# Substitutions in a minibinder against Pseudidiomarina phosphohistidine phosphatase

The target was phosphohistidine phosphatase from Pseudidiomarina.

Target sequence: MILYIMRHGDAEPAQALSADAIRPLSDDGEEEVLRSTEWLATELKAADAGGLDLLICSPYVRARQTAAIIESKISVERQLQNNDVTPDGDPAVFADWLFTQLPQQGDPIKRVAVVSHMPFVSYLVAELDPASQPMLFQTAGIAELTLDCDKGRGRFQRMAGTEPDWK

Starting binder sequence: QFDLNSPLDREIYELFPRGYEIRKEMREKGFSKEERKEAFEELKEFIKKLLEENGEEERLYSLF

In silico complex, binder last:
């Protein structure tokens, strides 16, 4: 199984009386998510994959908007919201759910993406891969992991950047 | 976005691994979900104070 861990794109500041959970993507955030999504689409095509089997996102608006941009460019068989992938989420709870509760009836699940926040995305990499330390995610950054579902662990492969110019 | 050439950003970046170690230890010692959430809020408050000391308090929202 391949897991893509993505931080949402850049988001607008909270407005008066608004909760953090409803902050939307900025214009720059939408643009950087489009670039990261194009990277992911290219990787899936190079692997002769039809798309994502599962897309999971935080219920926060900025994560849902990031997921919507992914769906506009990449075929997604199923999508879910998950309340455990919020900024304060417990990566061990999500990892356990991923390995024990993820449905596998019919077609096997091969490619999963999760759209979440700092610090959760950083902590999830460290939770899954014993050889990894928590790492920095830029907004719209994507970490690719290979998962061993029988052993309940993963291996970090690479982090995709979101810079418009590869300086 | 983080700039690791910034001393402030490097200091913030290094707080996240420490926060993970604390939350992992709390889980192993049987602290509740609510108690671990409080540790997250303390991390945010620490980062907020650090940003305020450097005149960047508006930046807190962009880190989460």
């Amino acid at each position: 199984m391949i897991l893509y861990i993505m931080r949402h794109g850049d988001a607008e500041p909270a407005q008066a009386l608004s909760a953090d959970a409803i902050r939307p993507l900025s214009d720059d955030g939408e643009e950087e998510v489009l670039r990261s999504t194009e990277w992911l689409a290219t990787e899936l095509k190079a692997a002769d994959a039809g798309g994502l089997d599962l897309l999971i996102c935080s219920p926060y608006v900025r994560a849902r908007q990031t997921a919507a941009i992914i769906e506009s460019k990449i075929s997604v068989e199923r999508q879910l919201q998950n309340n455990d992938v919020t900024p304060d989420g417990d990566p061990a709870v999500f990892a356990d759910w991923l390995f024990t509760q993820l449905p596998q009836q019919g077609d096997p699940i091969k490619r999963v993406a999760v759209v979440s926040h700092m610090p959760f995305v950083s902590y999830l990499v460290a939770e899954l891969d014993p050889a990894s330390q928590p790492m920095l995610f830029q907004t719209a950054g994507i970490a690719e992991l290979t998962l061993d579902c029988d052993k309940g662990r993963g291996r970090f492969q690479r982090m995709a950047g979101t810079e418009p110019d590869w300086k | 976005q983080f700039d690791l050439n910034s001393p402030l950003d490097r200091e913030i970046y290094e707080l996240f691994p420490r926060g993970y170690e604390i939350r992992k230890e709390m889980r192993e010692k049987g602290f509740s979900k609510e108690e671990r959430k409080e540790a997250f809020e303390e991390l945010k408050e620490f980062i907020k104070k650090l940003l305020e000391e450097n005149g960047e308090e508006e930046r807190l929202y962009s880190l989460f």

All structures and effects on binding were predicted from computer models of the interface, and none was measured.

## 1. P17I

Pro17, in helix 1 of the binder, rested against target Pro134. P17I was predicted to strengthen binding, and the mutant became the template for further substitutions. Ile17 kept that contact, while binder Tyr13 gained a hydrogen bond to the Pro134 backbone. Replacing proline restores a backbone amide, which may have let the helix settle more favorably.

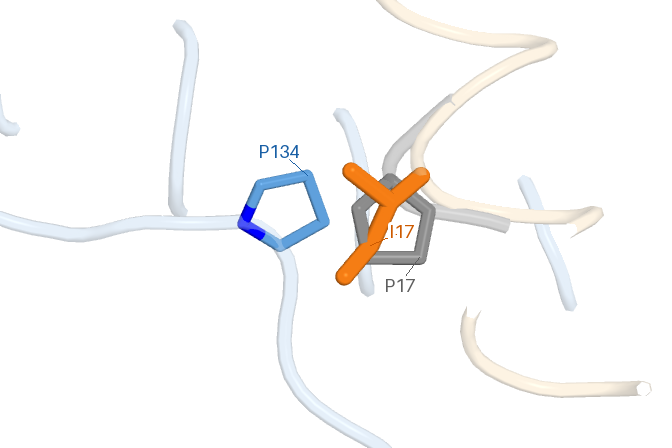
P17I beside target Pro134, with the old side chain in gray, the new one in orange and the target in blue. Only one of the repeated predictions is pictured each time, with dashes for its possible hydrogen bonds; a bond that most other predictions lack is treated as absent in the text.

## 2. R36K and Y61D

Binder Arg36, in helix 2, formed a salt bridge with target Asp90, and Tyr61, in helix 3, touched target Ala14 and made a backbone hydrogen bond to target Arg23. Given both substitutions, the mutant was expected to bind better than the template, which it replaced. Lys36 preserved the bridge, although binder Arg27 lost its own to Asp90. Asp61 kept the backbone bond but lay near the similarly charged target Asp20. These contacts did not explain the gain, and neither substitution was tested alone.

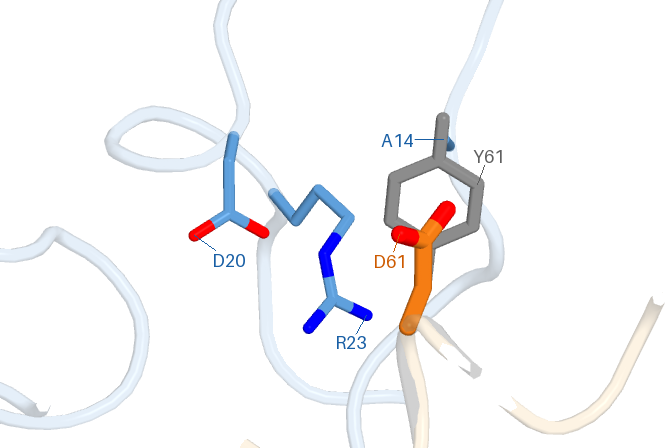
Y61D with target Ala14, Asp20 and Arg23.

## 3. L4I and Y13F

Leu4, in the binder's N-terminal loop, grazed target Leu136. Tyr13, in helix 1, lay against target Pro134, Met135 and Leu136 and hydrogen-bonded to the Pro134 backbone. With L4I and Y13F, the modelled grip was about the same, and the template stood. Phe13 retained the packing without the hydrogen bond, both new residues reached target Trp166, and binder Arg23 gained a salt bridge to target Asp90. The hydroxyl was either dispensable or compensated for.

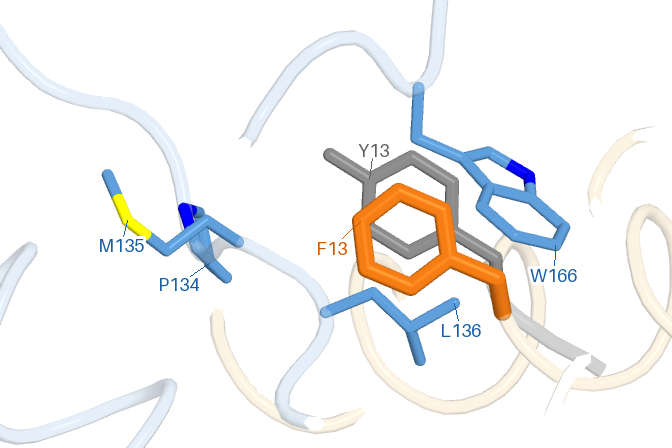
Y13F with target Pro134, Met135, Leu136 and Trp166.

## 4. Q1M and F40M

The binder's N-terminal Gln1 hydrogen-bonded to target Glu32 and Thr139 and touched Gln138, while Phe40, in helix 2, covered target Pro87, Asp88 and Pro119. Predicted binding decreased with Q1M and F40M, and both were discarded. Met1 kept only the Gln138 contact, and Met40 no longer reached Pro87. The lost hydrogen bonds, the loss of a broad ring against the prolines, or both may have been responsible.

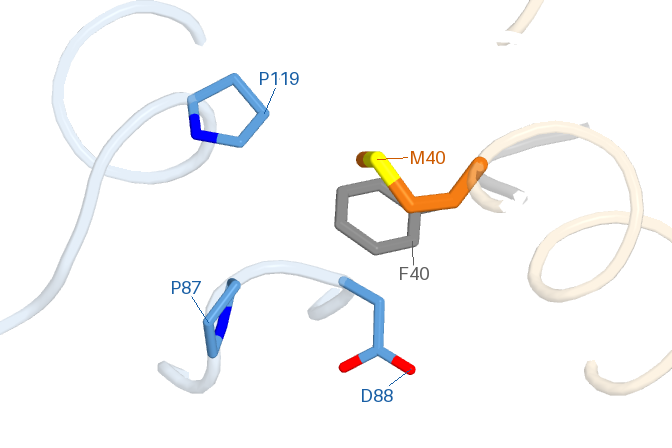
F40M with target Pro87, Asp88 and Pro119.

## 5. R23L

Binder Arg23, in helix 1, made only glancing contact with target Asp88 through Pro91 and with Tyr123. R23L proved a gain for predicted binding and entered the template. Leu23 nestled against Asp90, Pro91 and Tyr123. Binder Arg27 also recovered its salt bridge to target Asp90, and binder Lys33 formed one to target Asp84. Despite the nearby acidic residues, a compact hydrophobic side chain apparently suited the proline and tyrosine rings better than a long, charged one.

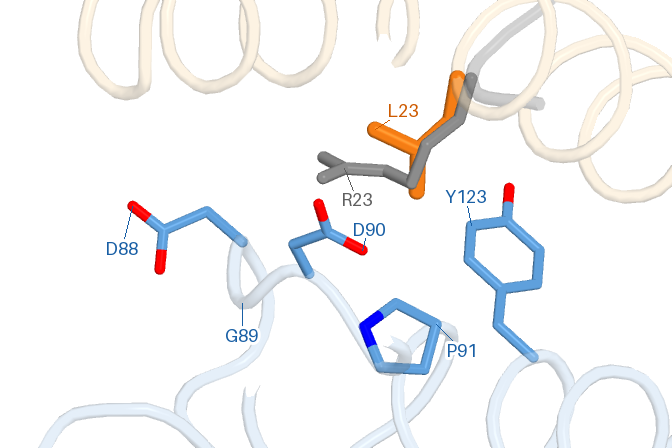
R23L with target Asp88, Gly89, Asp90, Pro91 and Tyr123.

## 6. F2I

Phe2, in the binder's N-terminal loop, leaned on target Leu136 and Phe137 and made a backbone hydrogen bond to Gln138. F2I made no appreciable difference to predicted binding and was not kept. Ile2 lost Phe137 but retained Leu136 and the backbone bond, suggesting that an aromatic ring was not required here.

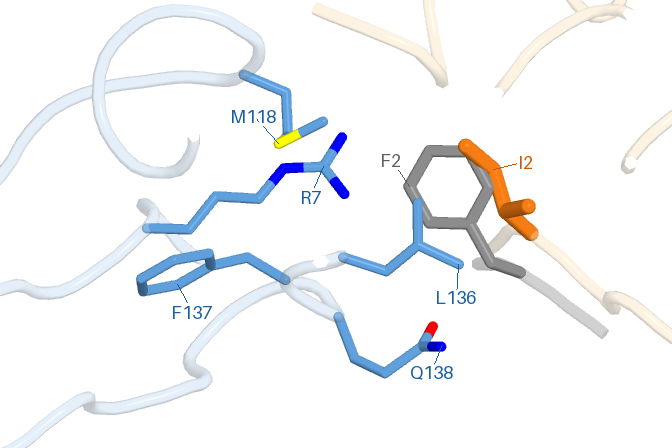
F2I with target Arg7, Met118, Leu136, Phe137 and Gln138.

## 7. R27I and L63P

Binder Arg27, in helix 1, formed salt bridges with target Asp90 and Glu127 and touched Ala92. Leu63, in helix 3, only brushed target Arg7 and Met118. Given R27I and L63P, the mutant was expected to fall short of the template and was set aside. Ile27 merely touched Asp90, binder Lys33 lost its bridge to target Asp84, and Pro63 remained peripheral. The missing charge pairs were a plausible cause, as was strain from a proline in the helix.

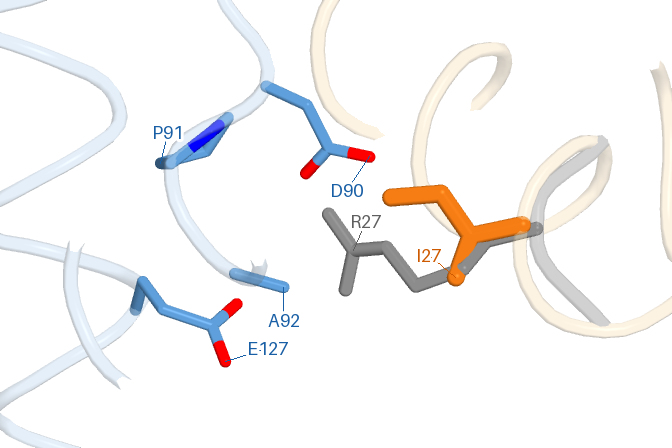
R27I with target Asp90, Pro91, Ala92 and Glu127.

## 8. Q1N

Binder Gln1 hydrogen-bonded to target Glu32 and Thr139. With Q1N, the binder was predicted to hold the target about as well, and the template was unchanged. The shorter amide lost Glu32 but touched target Gln138 and bonded to both the side chain and backbone of Thr139, probably an even exchange.

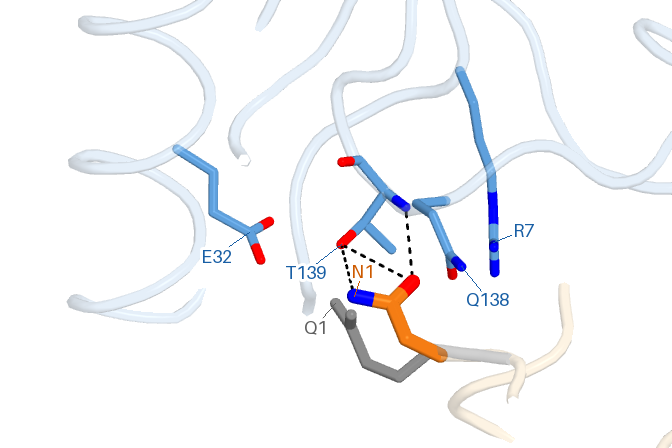
Q1N with target Arg7, Glu32, Gln138 and Thr139.

## 9. D61V

Binder Asp61 hydrogen-bonded to the backbone of target Ala14, bonded through its own backbone to target Arg23 and sat near the negative charge of target Asp20. Computed binding showed essentially no change with D61V, which was not adopted. Val61 kept the Arg23 bond and made nonpolar contact with Ala14 and Arg23. Added packing and relief of repulsion may have balanced the lost hydrogen bond.

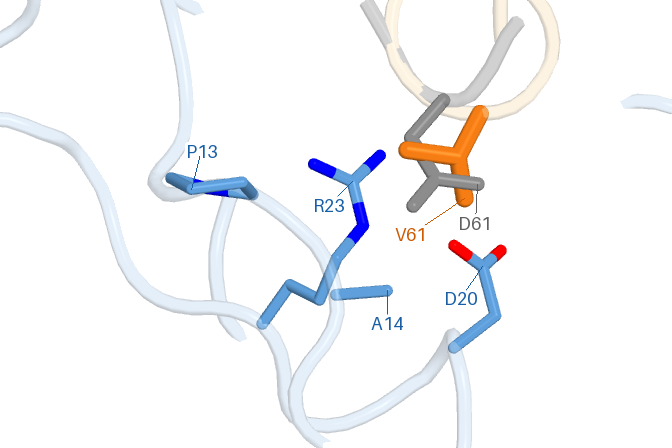
D61V with target Pro13, Ala14, Asp20 and Arg23.

## 10. L23N

Binder Leu23 sat against target Asp90, Pro91 and Tyr123. L23N counted as a loss for predicted binding, so leucine stayed. Asn23 scarcely reached Asp90 and Pro91 and left Tyr123 altogether, while binder Lys37 lost its salt bridge to target Asp88. Asparagine resembles leucine in shape but is polar, so this result and the earlier one with arginine pointed to a preference for hydrophobic character.

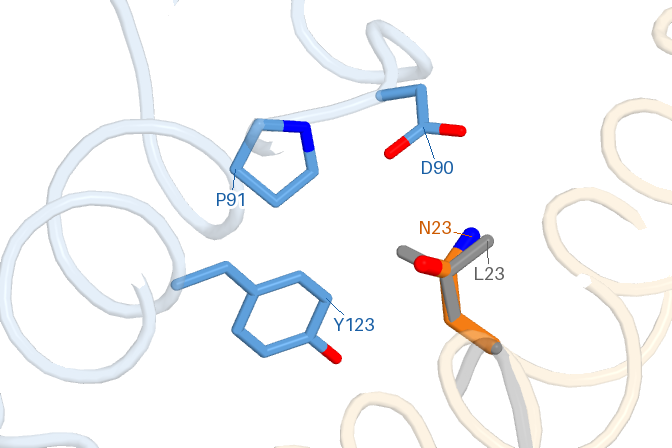
L23N with target Asp90, Pro91 and Tyr123.

## 11. F2W and R27G

Binder Phe2 contacted target Leu136, Phe137 and Gln138, and binder Arg27 bridged target Asp90 and Glu127. Together, F2W and R27G left predicted binding about the same, and neither was carried forward. Trp2 lay against Leu136 and Gln138 and added a hydrogen bond to the Phe137 backbone, whereas Gly27 had no lasting contact with the target. Tryptophan may have offset the lost salt bridges, or those bridges may have mattered less than they appeared to.

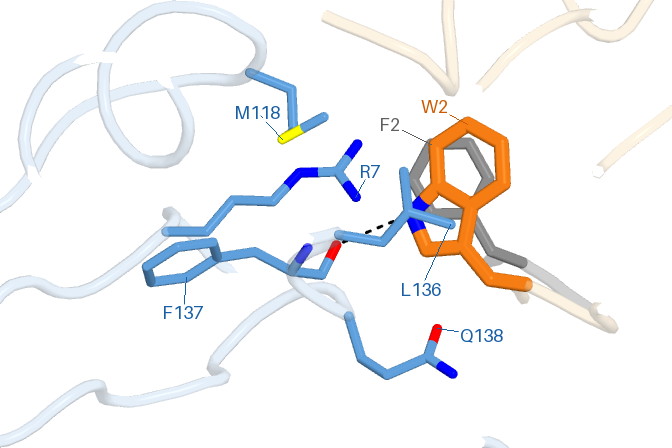
F2W with target Arg7, Met118, Leu136, Phe137 and Gln138.

## 12. Q1Y and Y20H

Binder Gln1 bonded to target Glu32 and Thr139. Tyr20, in helix 1, lay across target Tyr123, Ala126 and Pro134 and hydrogen-bonded to Tyr123 and Glu127. Given Q1Y and Y20H, the mutant was expected to bind less well than the template and was dropped. Tyr1 only skimmed target Gln138, and His20 kept Tyr123 and Pro134 but lost Ala126 and Glu127. Histidine probably lacked the reach of tyrosine, although the bonds lost at position 1 could also have contributed.

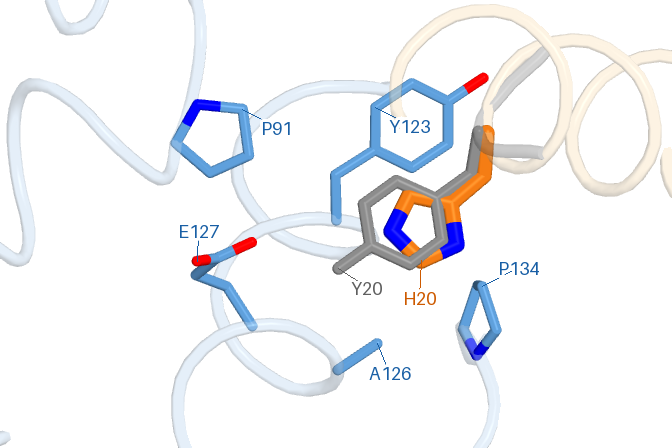
Y20H with target Pro91, Tyr123, Ala126, Glu127 and Pro134.

## 13. K33R

Binder Lys33, at the start of helix 2, formed a salt bridge with target Asp84. With K33R, the modelled hold on the target was about equal, and lysine was retained. Arg33 made no persistent target contact despite carrying the same charge, which suggested that this bridge contributed little.

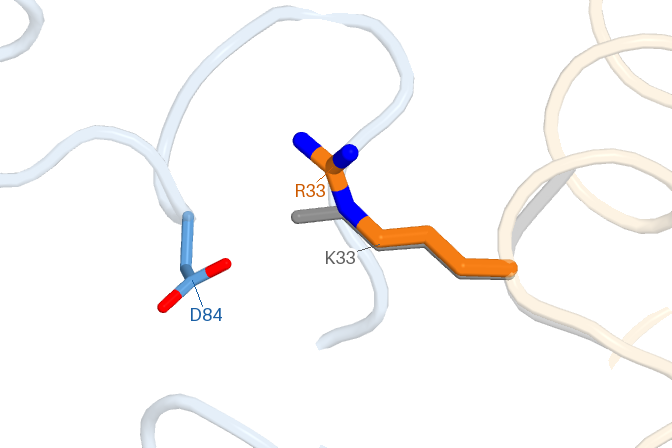
K33R with target Asp84.

## 14. K36Q and F64V

Binder Lys36 paired with target Asp90. The C-terminal Phe64 rested on target Pro119 and made backbone hydrogen bonds to target His8, Arg23 and Arg62. Predicted binding fell sharply with K36Q and F64V, and both were rejected. Gln36 disengaged from the target, and Val64 made only faint contacts, without the backbone bonds. Binder Tyr13 also lost its packing against target Pro134 and Met135. The phenyl ring may have held the terminus in position for hydrogen bonding, but its role could not be separated from that of the Lys36 charge.

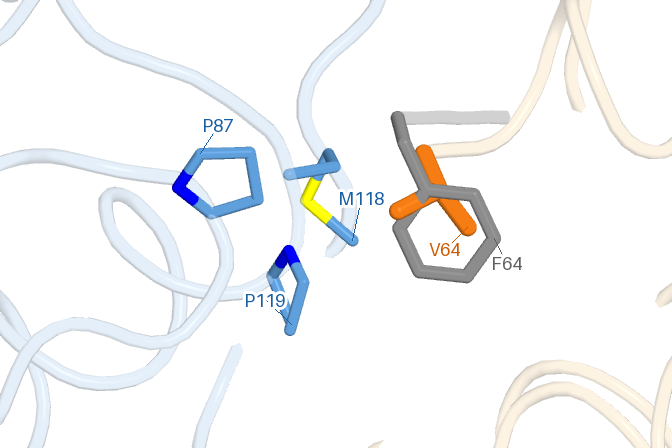
F64V with target Pro87, Met118 and Pro119.

## 15. L4A

Binder Leu4 touched target Leu136. L4A was judged neutral for predicted binding and was not kept. Ala4 contacted target Trp166 instead. As with isoleucine earlier, this loop position seemed able to trade one hydrophobic neighbor for another at little cost.

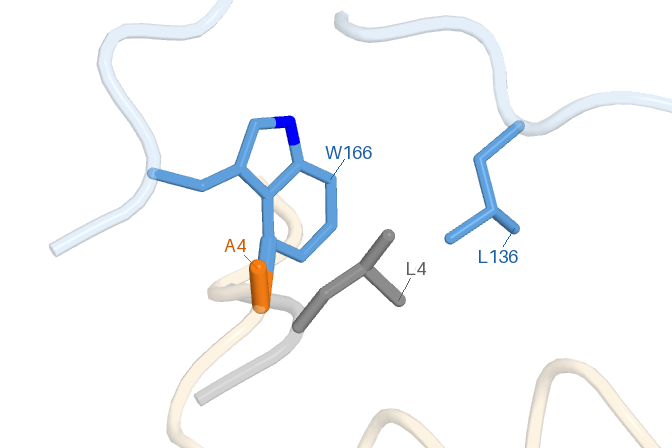
L4A with target Leu136 and Trp166.

## 16. L63T

Binder Leu63 lay just within reach of target Arg7 and Met118. L63T did not noticeably alter predicted binding, and the template stood. Thr63 was similarly marginal, while binder Phe64 exchanged its backbone bonds to target Arg23 and Arg62 for one to Arg7. The side chain at position 63 probably contributed little directly.

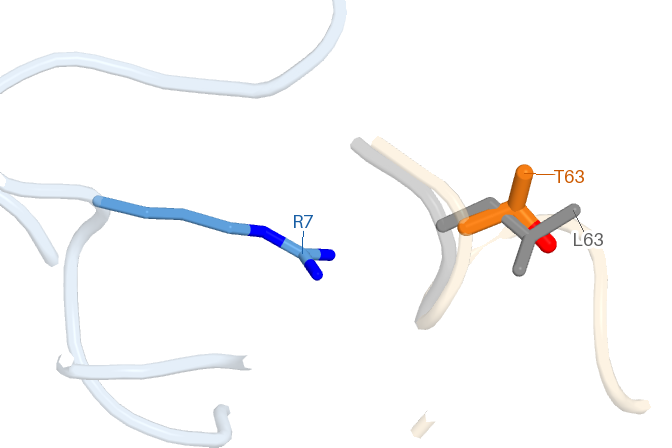
L63T with target Arg7.

## 17. R27L

Binder Arg27 paired with target Asp90 and Glu127 and touched Ala92. Given R27L alone, the mutant was expected to trail the template, so arginine remained. Leu27 made only slight contact with Asp90 and Ala92, and binder Tyr20 lost a hydrogen bond to Glu127. A hydrophobic side chain seemed poorly suited to this acidic site, consistent with the isoleucine mutant. The neutral result with glycine, obtained alongside F2W, indicated that arginine was not indispensable in every setting.

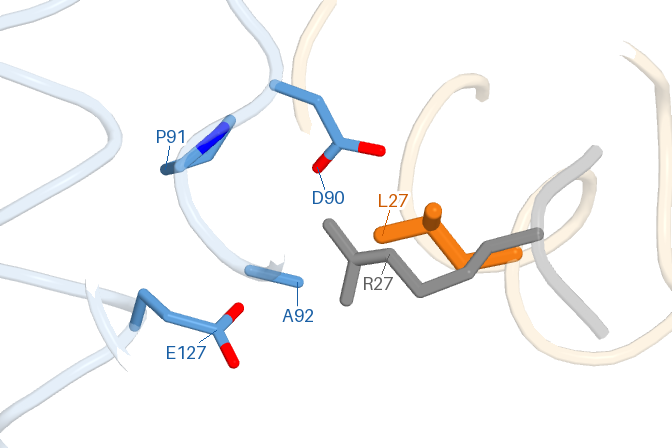
R27L with target Asp90, Pro91, Ala92 and Glu127.

## 18. Q1E

Binder Gln1 was hydrogen-bonded to target Glu32 and Thr139. With Q1E, the predicted grip was much the same, and the substitution was not adopted. Glu1 gave up those bonds for a salt bridge with target Arg7, near the negatively charged target Asp10. The terminus seemed flexible enough to find alternative polar partners.

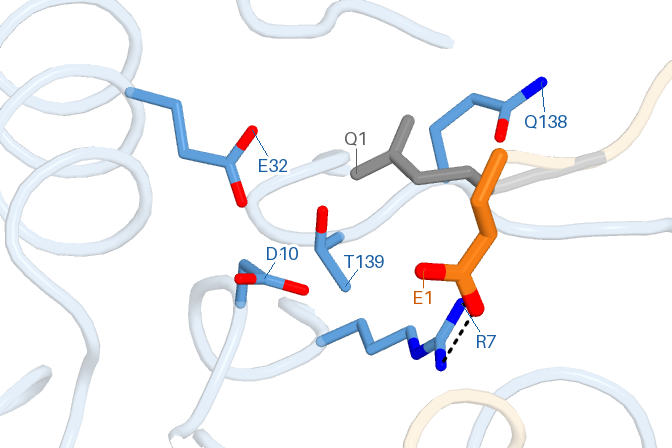
Q1E with target Arg7, Asp10, Glu32, Gln138 and Thr139.

## 19. F40K and D61Q

Binder Phe40 covered target Pro87, Asp88 and Pro119, and binder Asp61 bonded to target Ala14 and Arg23. Computed binding declined with F40K and D61Q, and the template was retained. Lys40 touched Asp88 and bonded to its backbone but lost both prolines, and binder Leu23 slipped away from target Asp90 and Pro91. Gln61 kept the hydrogen bonds of Asp61. Loss of the ring was thus the likelier cause, in line with the F40M mutant, though neither mutant isolated position 40.

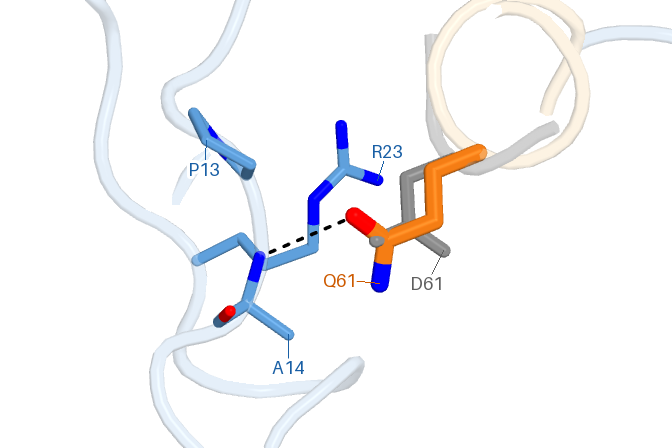
D61Q with target Pro13, Ala14 and Arg23.

## Final design and preferences of the target

The best design was mutant 5, carrying P17I, R23L, R36K and Y61D. It was predicted to bind far better than the starting binder, and its interface was modelled with confidence.

Final binder sequence: QFDLNSPLDREIYELFIRGYEILKEMREKGFSKEEKKEAFEELKEFIKKLLEENGEEERLDSLF

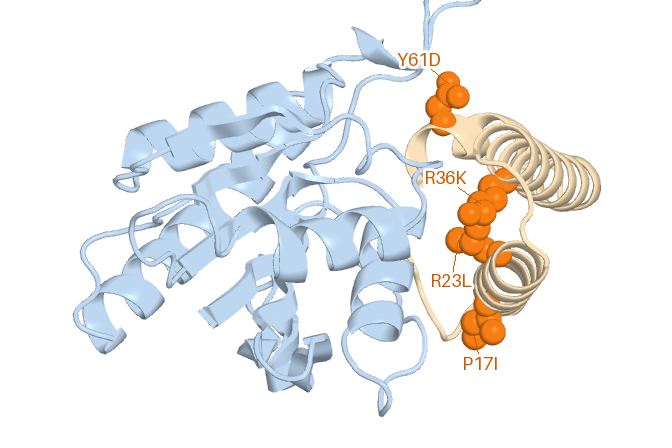
The final complex, with the target in pale blue, the binder in pale orange and side chains that differ from the start as orange spheres.

The predictions favored a largely hydrophobic face on binder helix 1. Tyr13 covered target Pro134 to Leu136, Phe16 met target Met118 and Pro119 but was never varied, and Tyr20 spanned target Tyr123, Ala126, Glu127 and Pro134. The clearest preferences were for leucine over arginine or asparagine at position 23, against target Pro91 and Tyr123, and for isoleucine over proline at position 17. Ile17 had no notable contact in the final model, so its benefit may have been indirect.

Beside this face, the models favored positive charge toward target Asp88, Asp90 and Glu127, supplied by binder Arg27, Lys36 and Lys37. They also supported keeping binder Phe40 against target Pro87 and Pro119, and Phe64 against Pro119 with its backbone bonded to target His8, Arg23 and Arg62. The evidence for Tyr20, Lys36, Phe40 and Phe64 came only from paired substitutions, and Lys37 was not varied.

Binder positions 2, 4, 33, 61 and 63 tolerated at least one replacement, and position 1 accepted other polar residues. The predictions argued against a polar residue at 23, a branched hydrophobic residue at 27 and, less certainly, replacement of the aromatic residues at 20, 40 and 64. Above all, they disfavored removing the Lys36 charge and the Phe64 ring together.